# Reading a nanobody interface with a bacterial DUF3310 protein

An aspartate on a loop sits at the heart of this site, with an acidic neighbour close by and a stretch of helical surface around it. It belongs to our target, a bacterial DUF3310 domain-containing protein, and the binder is a nanobody of 119 residues.

Target sequence: MPDSAQQHDIIEKSPHYNTRSVEAIHFIRHMDFATGNAFKYIWRFGLKDTTGLERGKRNYYIKNALIYRPNFVSEDVGYCMIRMLSAMAEEFERDQFELLVALISASMGDYELLIARARQLELFPIAAEHLLLNGG

Starting nanobody: QGQLVESGGGLVQPGGSLRLSCADAGSNFEKHPHAWYRQAPGKERELVARIIFDVFTIYADFVKGRFTISRDNAKSTLYLQMNSLKPEDTAMYYCARLEYGNPRASYYWGQGTRVTVSA

Predicted structure:
């Protein structure tokens, strides 16, 4: 089996990248820069198909959100976002979907779910000087 | 402000089952996320399960399909069905109501119910 056939098969079997019933912008436009960008990268690339570069960008924005703790999304808007995302649950891998929900919850002011996921992703500790050098 | 009151804890043998209940006397029960947390001696409090809008549930990795969170909106009661209990599940179990707010969310806690799993 040639490697090129396997690459095409992997790409075509990642439906969350190519075919979504609702576009990510309907969520991201309500969010701050850090949680919104983390959401975008997880939405597009998931956790399993993420390249080293895209993984780095995902991780950077998660760390940025955990440091600055923005809270741009009102309760009513955030609840609508979670309900809409939940209706699409089958379009995502489970841990991808849970991280997307964690980011919406964080943008509403509850960072506990995002902290738990960040611990699983081995993103701690987060040093302030490290973020200044990388996010600067 | 409503009280959260847990019940259903007790002593059970390994492999047994318990059903925890949490009565939430607060208003707008169905509009708030609810969760179960636990704290074993010498350990930090940790999330067991969370339910949001009856459409999304989250479980800690250690649950591994053994526990089920649910709620009855008509009775304003949160449940945790715990099956296949292990000694490491021994802990004080707390229910919580989360109220989103600006600038930050608030957590409201019950007093806890003790679960002991031993022969």

Every structure and outcome here comes from computation, and none has been measured. Residues are numbered sequentially along each chain, without an antibody numbering scheme.

That aspartate is Asp110. In the starting model, the binder's Arg50 forms salt bridges with it and with target Glu112. The binding loop CDR2 lies against the target's helices, while CDR3 reaches toward its loops. Each variant makes one substitution in the baseline, the best design so far.

## CDR3 and the surface around target Asp110

Rank tyrosine 100 to tryptophan against the starting design: which should bind more strongly?

Prediction: The starting design binds more strongly. Its Tyr100, in CDR3, rests against the target's Glu75, Met108 and Asp110. With tryptophan, the nanobody cannot be placed reliably on the target. The larger ring may fit poorly where tyrosine sits.

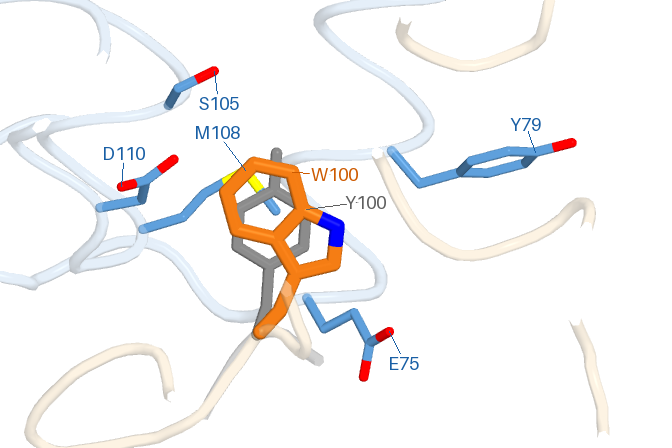
Tyrosine 100 (gray) to tryptophan (orange), with target residues in blue, including Glu75, Met108 and Asp110. These views use one predicted model apiece and draw its polar contacts as dashes; only those that persist from model to model count as bonds in the text.

Is the leucine 98 to phenylalanine variant expected to be a stronger binder?

Prediction: No, it binds about as well. Leucine at this CDR3 position lies against target Asp110, and so does phenylalanine. Exchanging one sizeable hydrophobic group for another seems to offer the aspartate nothing new.

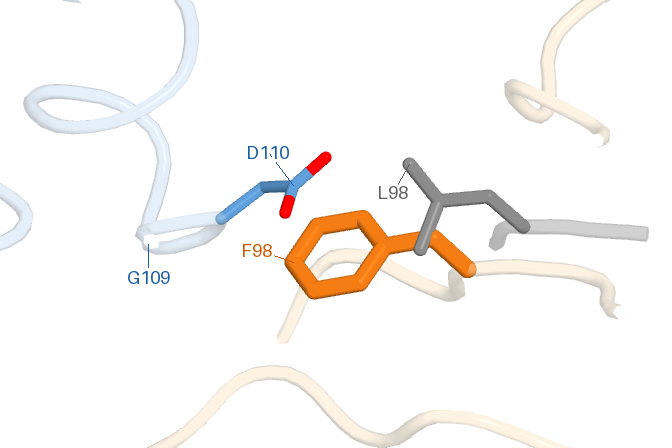
Leucine 98 to phenylalanine, beside target Gly109 and Asp110.

Would leucine 98 to valine help or hurt the modelled interaction?

Prediction: It helps greatly, and this variant becomes the baseline. Valine only grazes target Asp110, and the binder's Tyr37, Arg50 and Tyr107 lose their polar links to target Glu112. These contacts do not explain the gain. Perhaps a short, beta-branched side chain supports the base of CDR3 better than leucine or phenylalanine does.

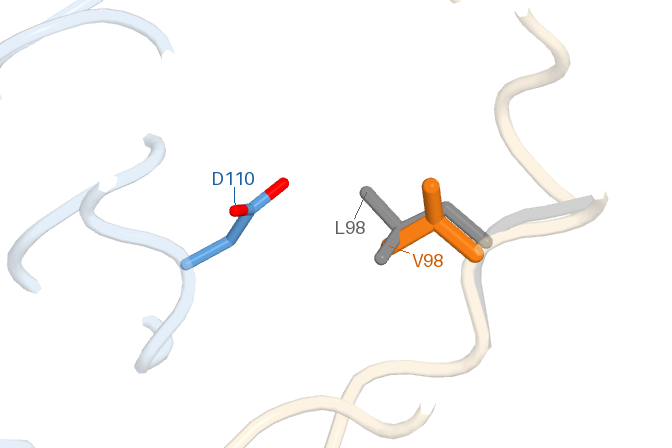
Leucine 98 to valine, beside target Asp110.

What happens to predicted affinity when we change tyrosine 100 to lysine?

Prediction: Affinity falls sharply. The ring that lies against target Glu75, Met108 and Asp110 is gone, and no dependable binding arrangement emerges. A positive charge looks attractive among acidic residues, but a flexible chain apparently cannot replace tyrosine's flat surface.

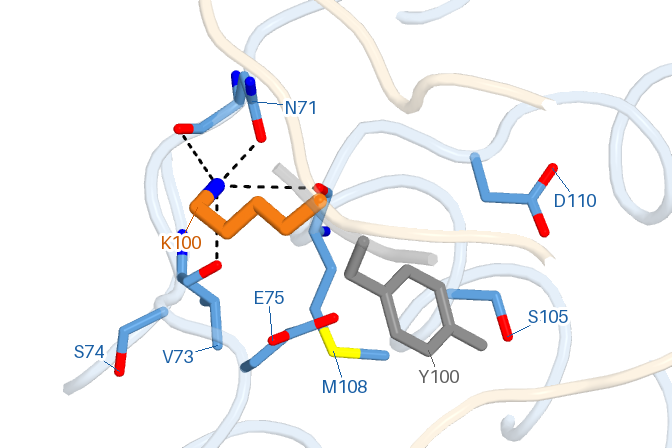
Tyrosine 100 to lysine, with target residues including Asn71, Glu75, Met108 and Asp110.

Does alanine 105 to lysine tend to improve or spoil computed binding?

Prediction: It spoils it badly. Ala105 in CDR3 touches target Asp110 and makes a backbone-to-backbone hydrogen bond with target Gly109. With lysine, the position of the nanobody becomes uncertain. Where main chains approach so closely, there is probably little room for a long side chain.

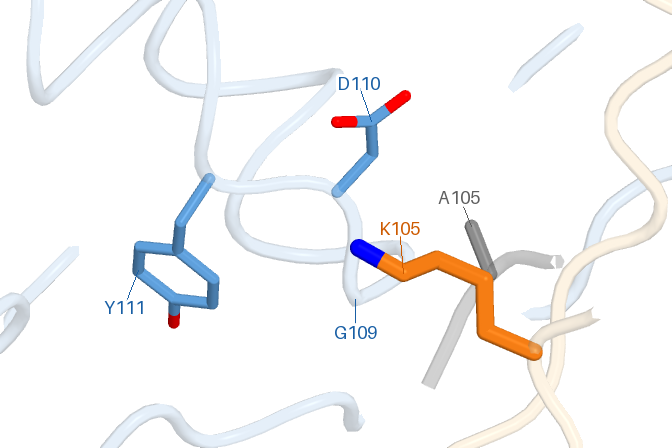
Alanine 105 to lysine, near target Gly109, Asp110 and Tyr111.

Does tyrosine 107 to lysine reduce predicted binding?

Prediction: No, binding holds. Tyr107 in CDR3 hydrogen-bonds to target Asp110 and leans on both it and Glu112, whereas lysine forms a salt bridge with Glu112. The binder's Tyr37 and Arg50 also regain their links to that glutamate, while its Asp61 loses a hydrogen bond to target Gln120. The trade appears even, and the baseline keeps tyrosine.

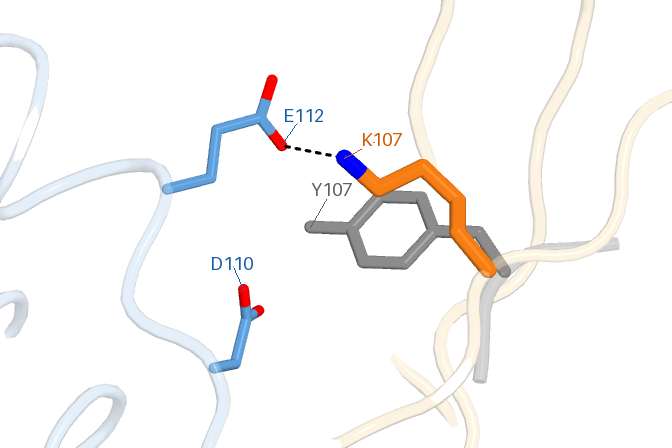
Tyrosine 107 to lysine, with target Asp110 and Glu112.

Set arginine 104 to serine against the baseline: which is expected to bind more strongly?

Prediction: Neither; they look equivalent. Arg104 in CDR3 sits near target Arg69, putting like charges together. Serine removes that pairing and just brushes target Asn71 and Gly109. The repulsion may cost little, as can happen when water screens flexible side chains.

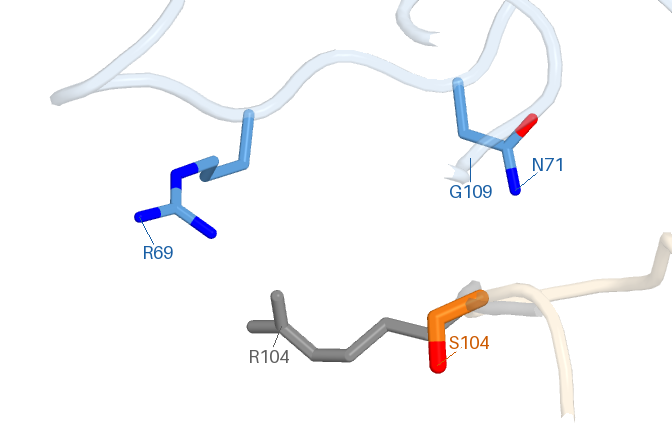
Arginine 104 to serine, near target Arg69, Asn71 and Gly109.

Does tyrosine 100 to asparagine give a stronger binder in the model?

Prediction: No, a much weaker one. Tyrosine's packing against target Glu75, Met108 and Asp110 gives way to a complex too uncertain to interpret. A larger aromatic, a cation and a small polar group have now all fallen short, suggesting that this spot favors tyrosine's particular size and shape.

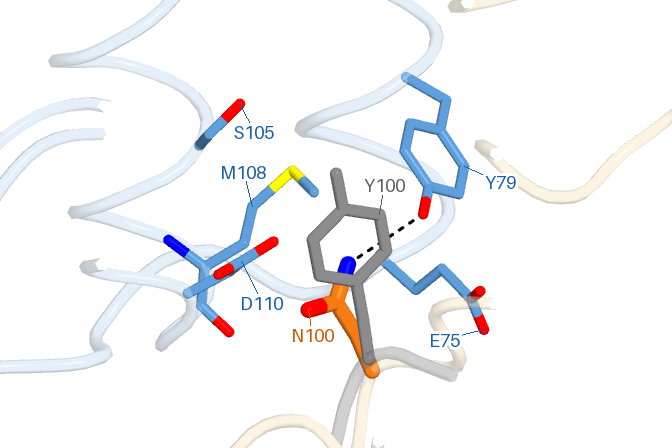
Tyrosine 100 to asparagine, with target residues including Glu75, Tyr79, Met108 and Asp110.

## The contacts at target Ser86 and Asn71

Would valine 55 to asparagine help or hurt the predicted interaction?

Prediction: Neither, really. Val55 in CDR2 touches Ser86 on a target helix, while asparagine finds no lasting partner. Since losing the contact makes little difference, it probably contributes little.

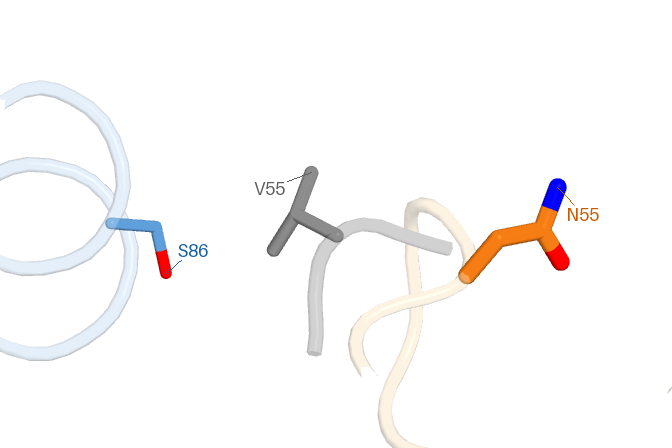
Valine 55 to asparagine, beside target Ser86.

What happens to computed affinity when glycine 101 to proline is introduced?

Prediction: Affinity drops steeply. The backbone of Gly101 in CDR3 hydrogen-bonds to target Asn71, and the proline variant has no convincing placement on the target. Proline restricts backbone angles and lacks an amide hydrogen, either of which could upset this part of the loop.

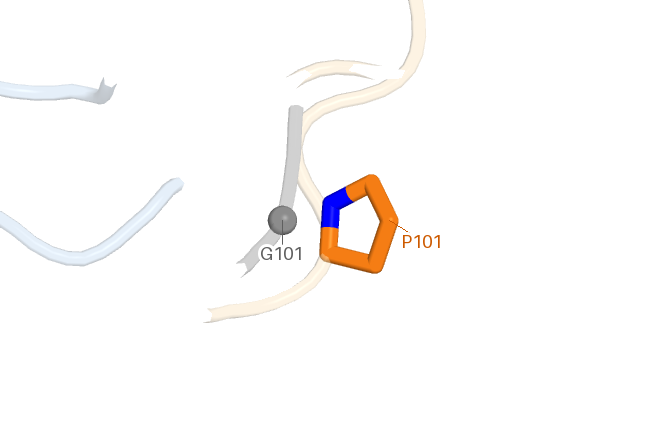
Glycine 101 to proline, with no target residue close enough to be drawn.

## The target's helical face and neighbouring loops

Is isoleucine 58 to tyrosine expected to improve or spoil binding?

Prediction: It improves it, and Tyr58 joins Val98 in the baseline. Isoleucine at this CDR2 position touches target Leu113. Tyrosine keeps that contact, reaches target Ala116 and hydrogen-bonds to Gln120, while the binder's Arg104 gains a hydrogen bond to the backbone of target Arg69. A substitution removes one side chain as it adds another, however, so new contacts need not be the cause of a gain.

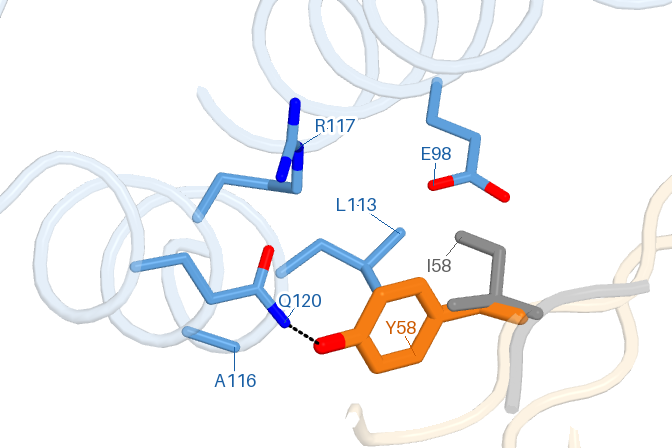
Isoleucine 58 to tyrosine, with target residues including Leu113, Ala116 and Gln120.

Does glycine 101 to alanine reduce modelled binding?

Prediction: No, binding holds, and glycine stays. Alanine preserves the backbone hydrogen bond to target Asn71. Over in CDR2, Phe53 picks up contact with target Ile82, and Val55 touches target Arg83 and bonds through its backbone to Ser86. Position 101 thus seems to accept a methyl group, which points to backbone chemistry as proline's problem.

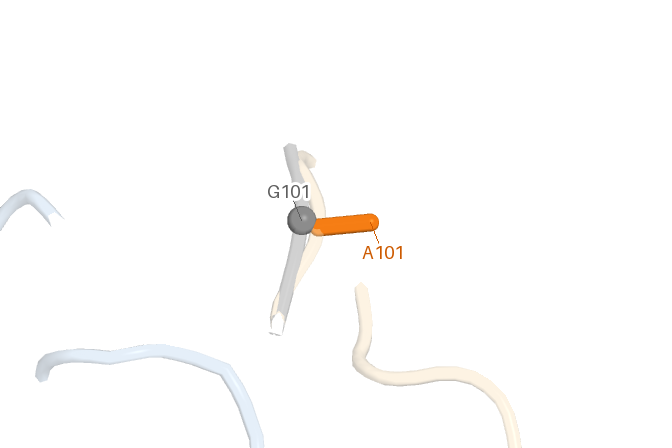
Glycine 101 to alanine, with no target residue near enough to appear.

Compare tyrosine 107 to glycine with the baseline: which should hold the target more tightly?

Prediction: The baseline does. Glycine gives up tyrosine's contacts with target Asp110 and Glu112. The binder's Tyr37, Leu47 and Arg50 gain contacts with Glu112, but its Lys31 loses a salt bridge to target Glu75, and its Gly101 and Pro103 lose their backbone bonds to target Asn71. Since lysine is tolerated here, CDR3 may need a side chain that steadies it against the acidic patch.

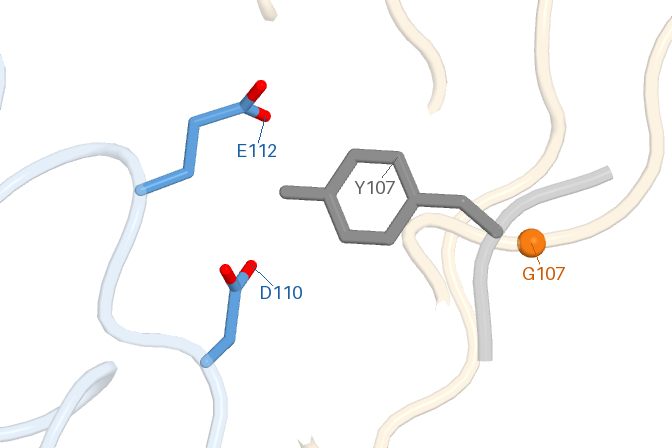
Tyrosine 107 to glycine, with target Asp110 and Glu112.

Is the phenylalanine 53 to leucine variant predicted to be a stronger binder?

Prediction: Yes, stronger, and it becomes the baseline. Phe53 in CDR2 rests on target Tyr79, while leucine meets both Tyr79 and Arg83, a turn further along that helix. The binder's Arg104 loses its bond to the backbone of target Arg69. A smaller, nonplanar hydrophobic group may follow the helical surface better than a flat ring.

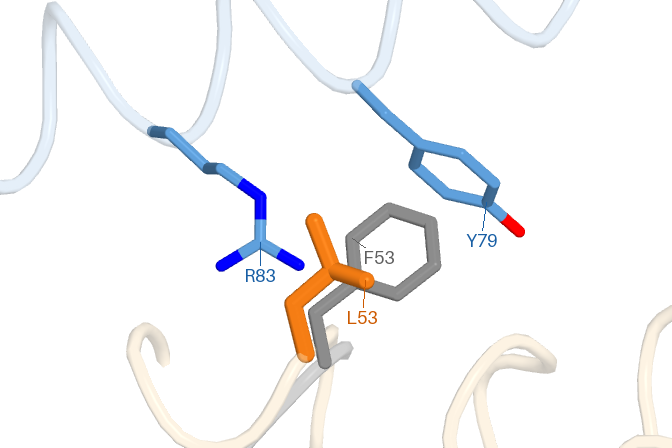
Phenylalanine 53 to leucine, against target Tyr79 and Arg83.

Would arginine 104 to threonine help or hurt the computed interaction?

Prediction: Neither, so arginine stays. Threonine removes the positive charge near target Arg69 and makes only glancing contact with target Asn71 and Gly109. As with serine, relieving an apparent repulsion brings no clear benefit.

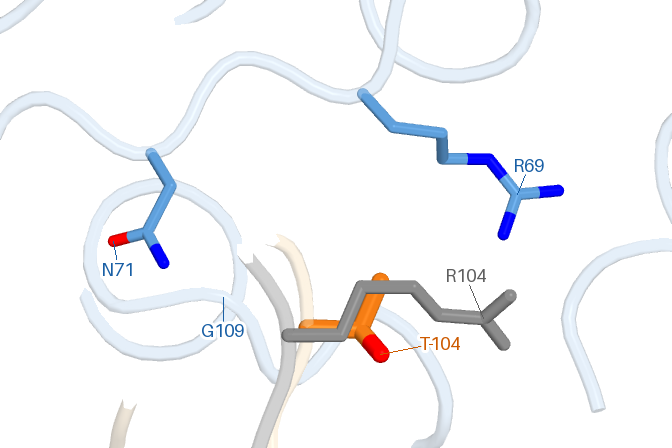
Arginine 104 to threonine, near target Arg69, Asn71 and Gly109.

What happens to predicted affinity if we change tyrosine 58 to alanine?

Prediction: Affinity holds steady. In the current baseline, Tyr58 lies against target Glu98 and Leu113 and hydrogen-bonds to Gln120. Alanine scarcely reaches Glu98 and Leu113, so the contacts do not account for the tie. The earlier gain may owe more to removing isoleucine than to adding tyrosine, although position 53 has also changed since then.

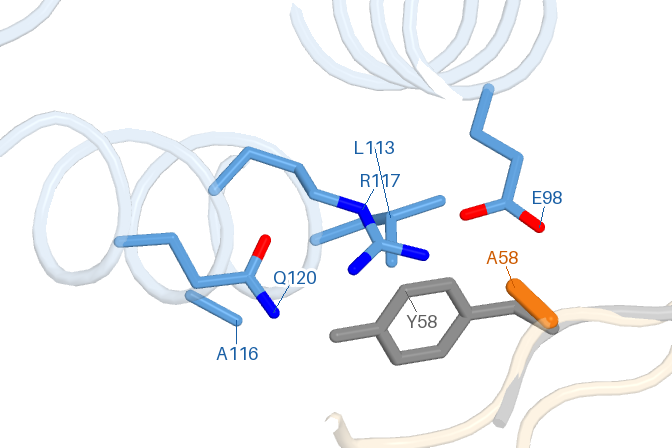
Tyrosine 58 to alanine, with target residues including Glu98, Leu113 and Gln120.

Does tyrosine 58 to phenylalanine tend to improve or spoil modelled binding?

Prediction: It seems to do neither, and tyrosine stays. Phenylalanine sits against target Leu113 and Arg117 but has no hydroxyl to offer Gln120. Like the alanine variant, it suggests that this hydrogen bond is dispensable.

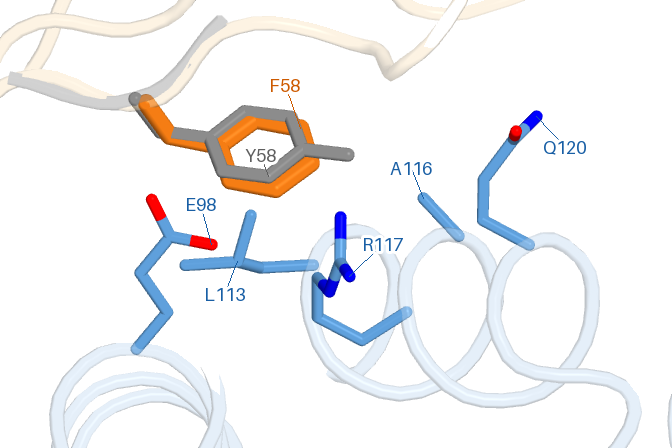
Tyrosine 58 to phenylalanine, with target residues including Leu113, Arg117 and Gln120.

## The whole interface

The best design overall carries leucine 98 to valine, isoleucine 58 to tyrosine and phenylalanine 53 to leucine. It is predicted to bind far better than the start, and its interface is modelled with confidence.

Final nanobody: QGQLVESGGGLVQPGGSLRLSCADAGSNFEKHPHAWYRQAPGKERELVARIILDVFTYYADFVKGRFTISRDNAKSTLYLQMNSLKPEDTAMYYCARVEYGNPRASYYWGQGTRVTVSA

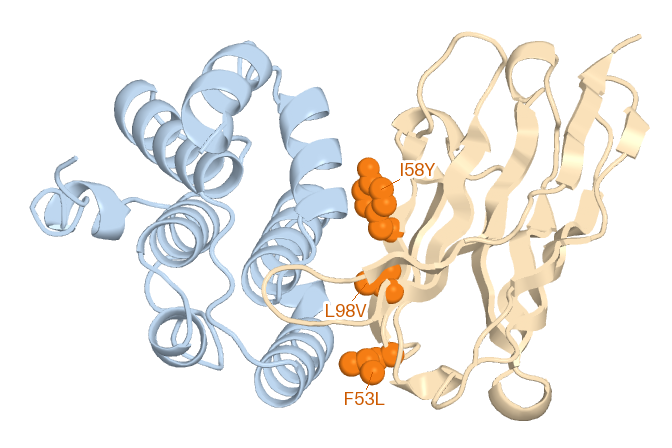
The final complex, with the target in pale blue, the binder in pale orange and the side chains that differ from the start as orange spheres.

So what does this target want from a binder? In CDR3, the predictions favor a compact valine at 98, tyrosine at 100 against target Glu75, Tyr79, Met108 and Asp110, and small residues where the backbone meets the target: glycine or alanine at 101, and alanine at 105. Position 107 appears to need a side chain that engages the acidic patch, with tyrosine and lysine serving about equally.

In CDR2, they favor leucine over phenylalanine at 53 and tyrosine over isoleucine at 58, where alanine and phenylalanine do about as well as tyrosine. The binder's Arg50 pairs with target Asp110, and its Phe56 covers target Phe97, Glu98, Val101 and Leu113, but no variant tests either position. Binder positions 55 and 104 tolerate the polar replacements tried.

The predictions argue against tryptophan, lysine or asparagine at 100, proline at 101, lysine at 105 and glycine at 107. None of the added lysines improves predicted binding, so even beside an acidic patch, fit appears to matter more than extra positive charge.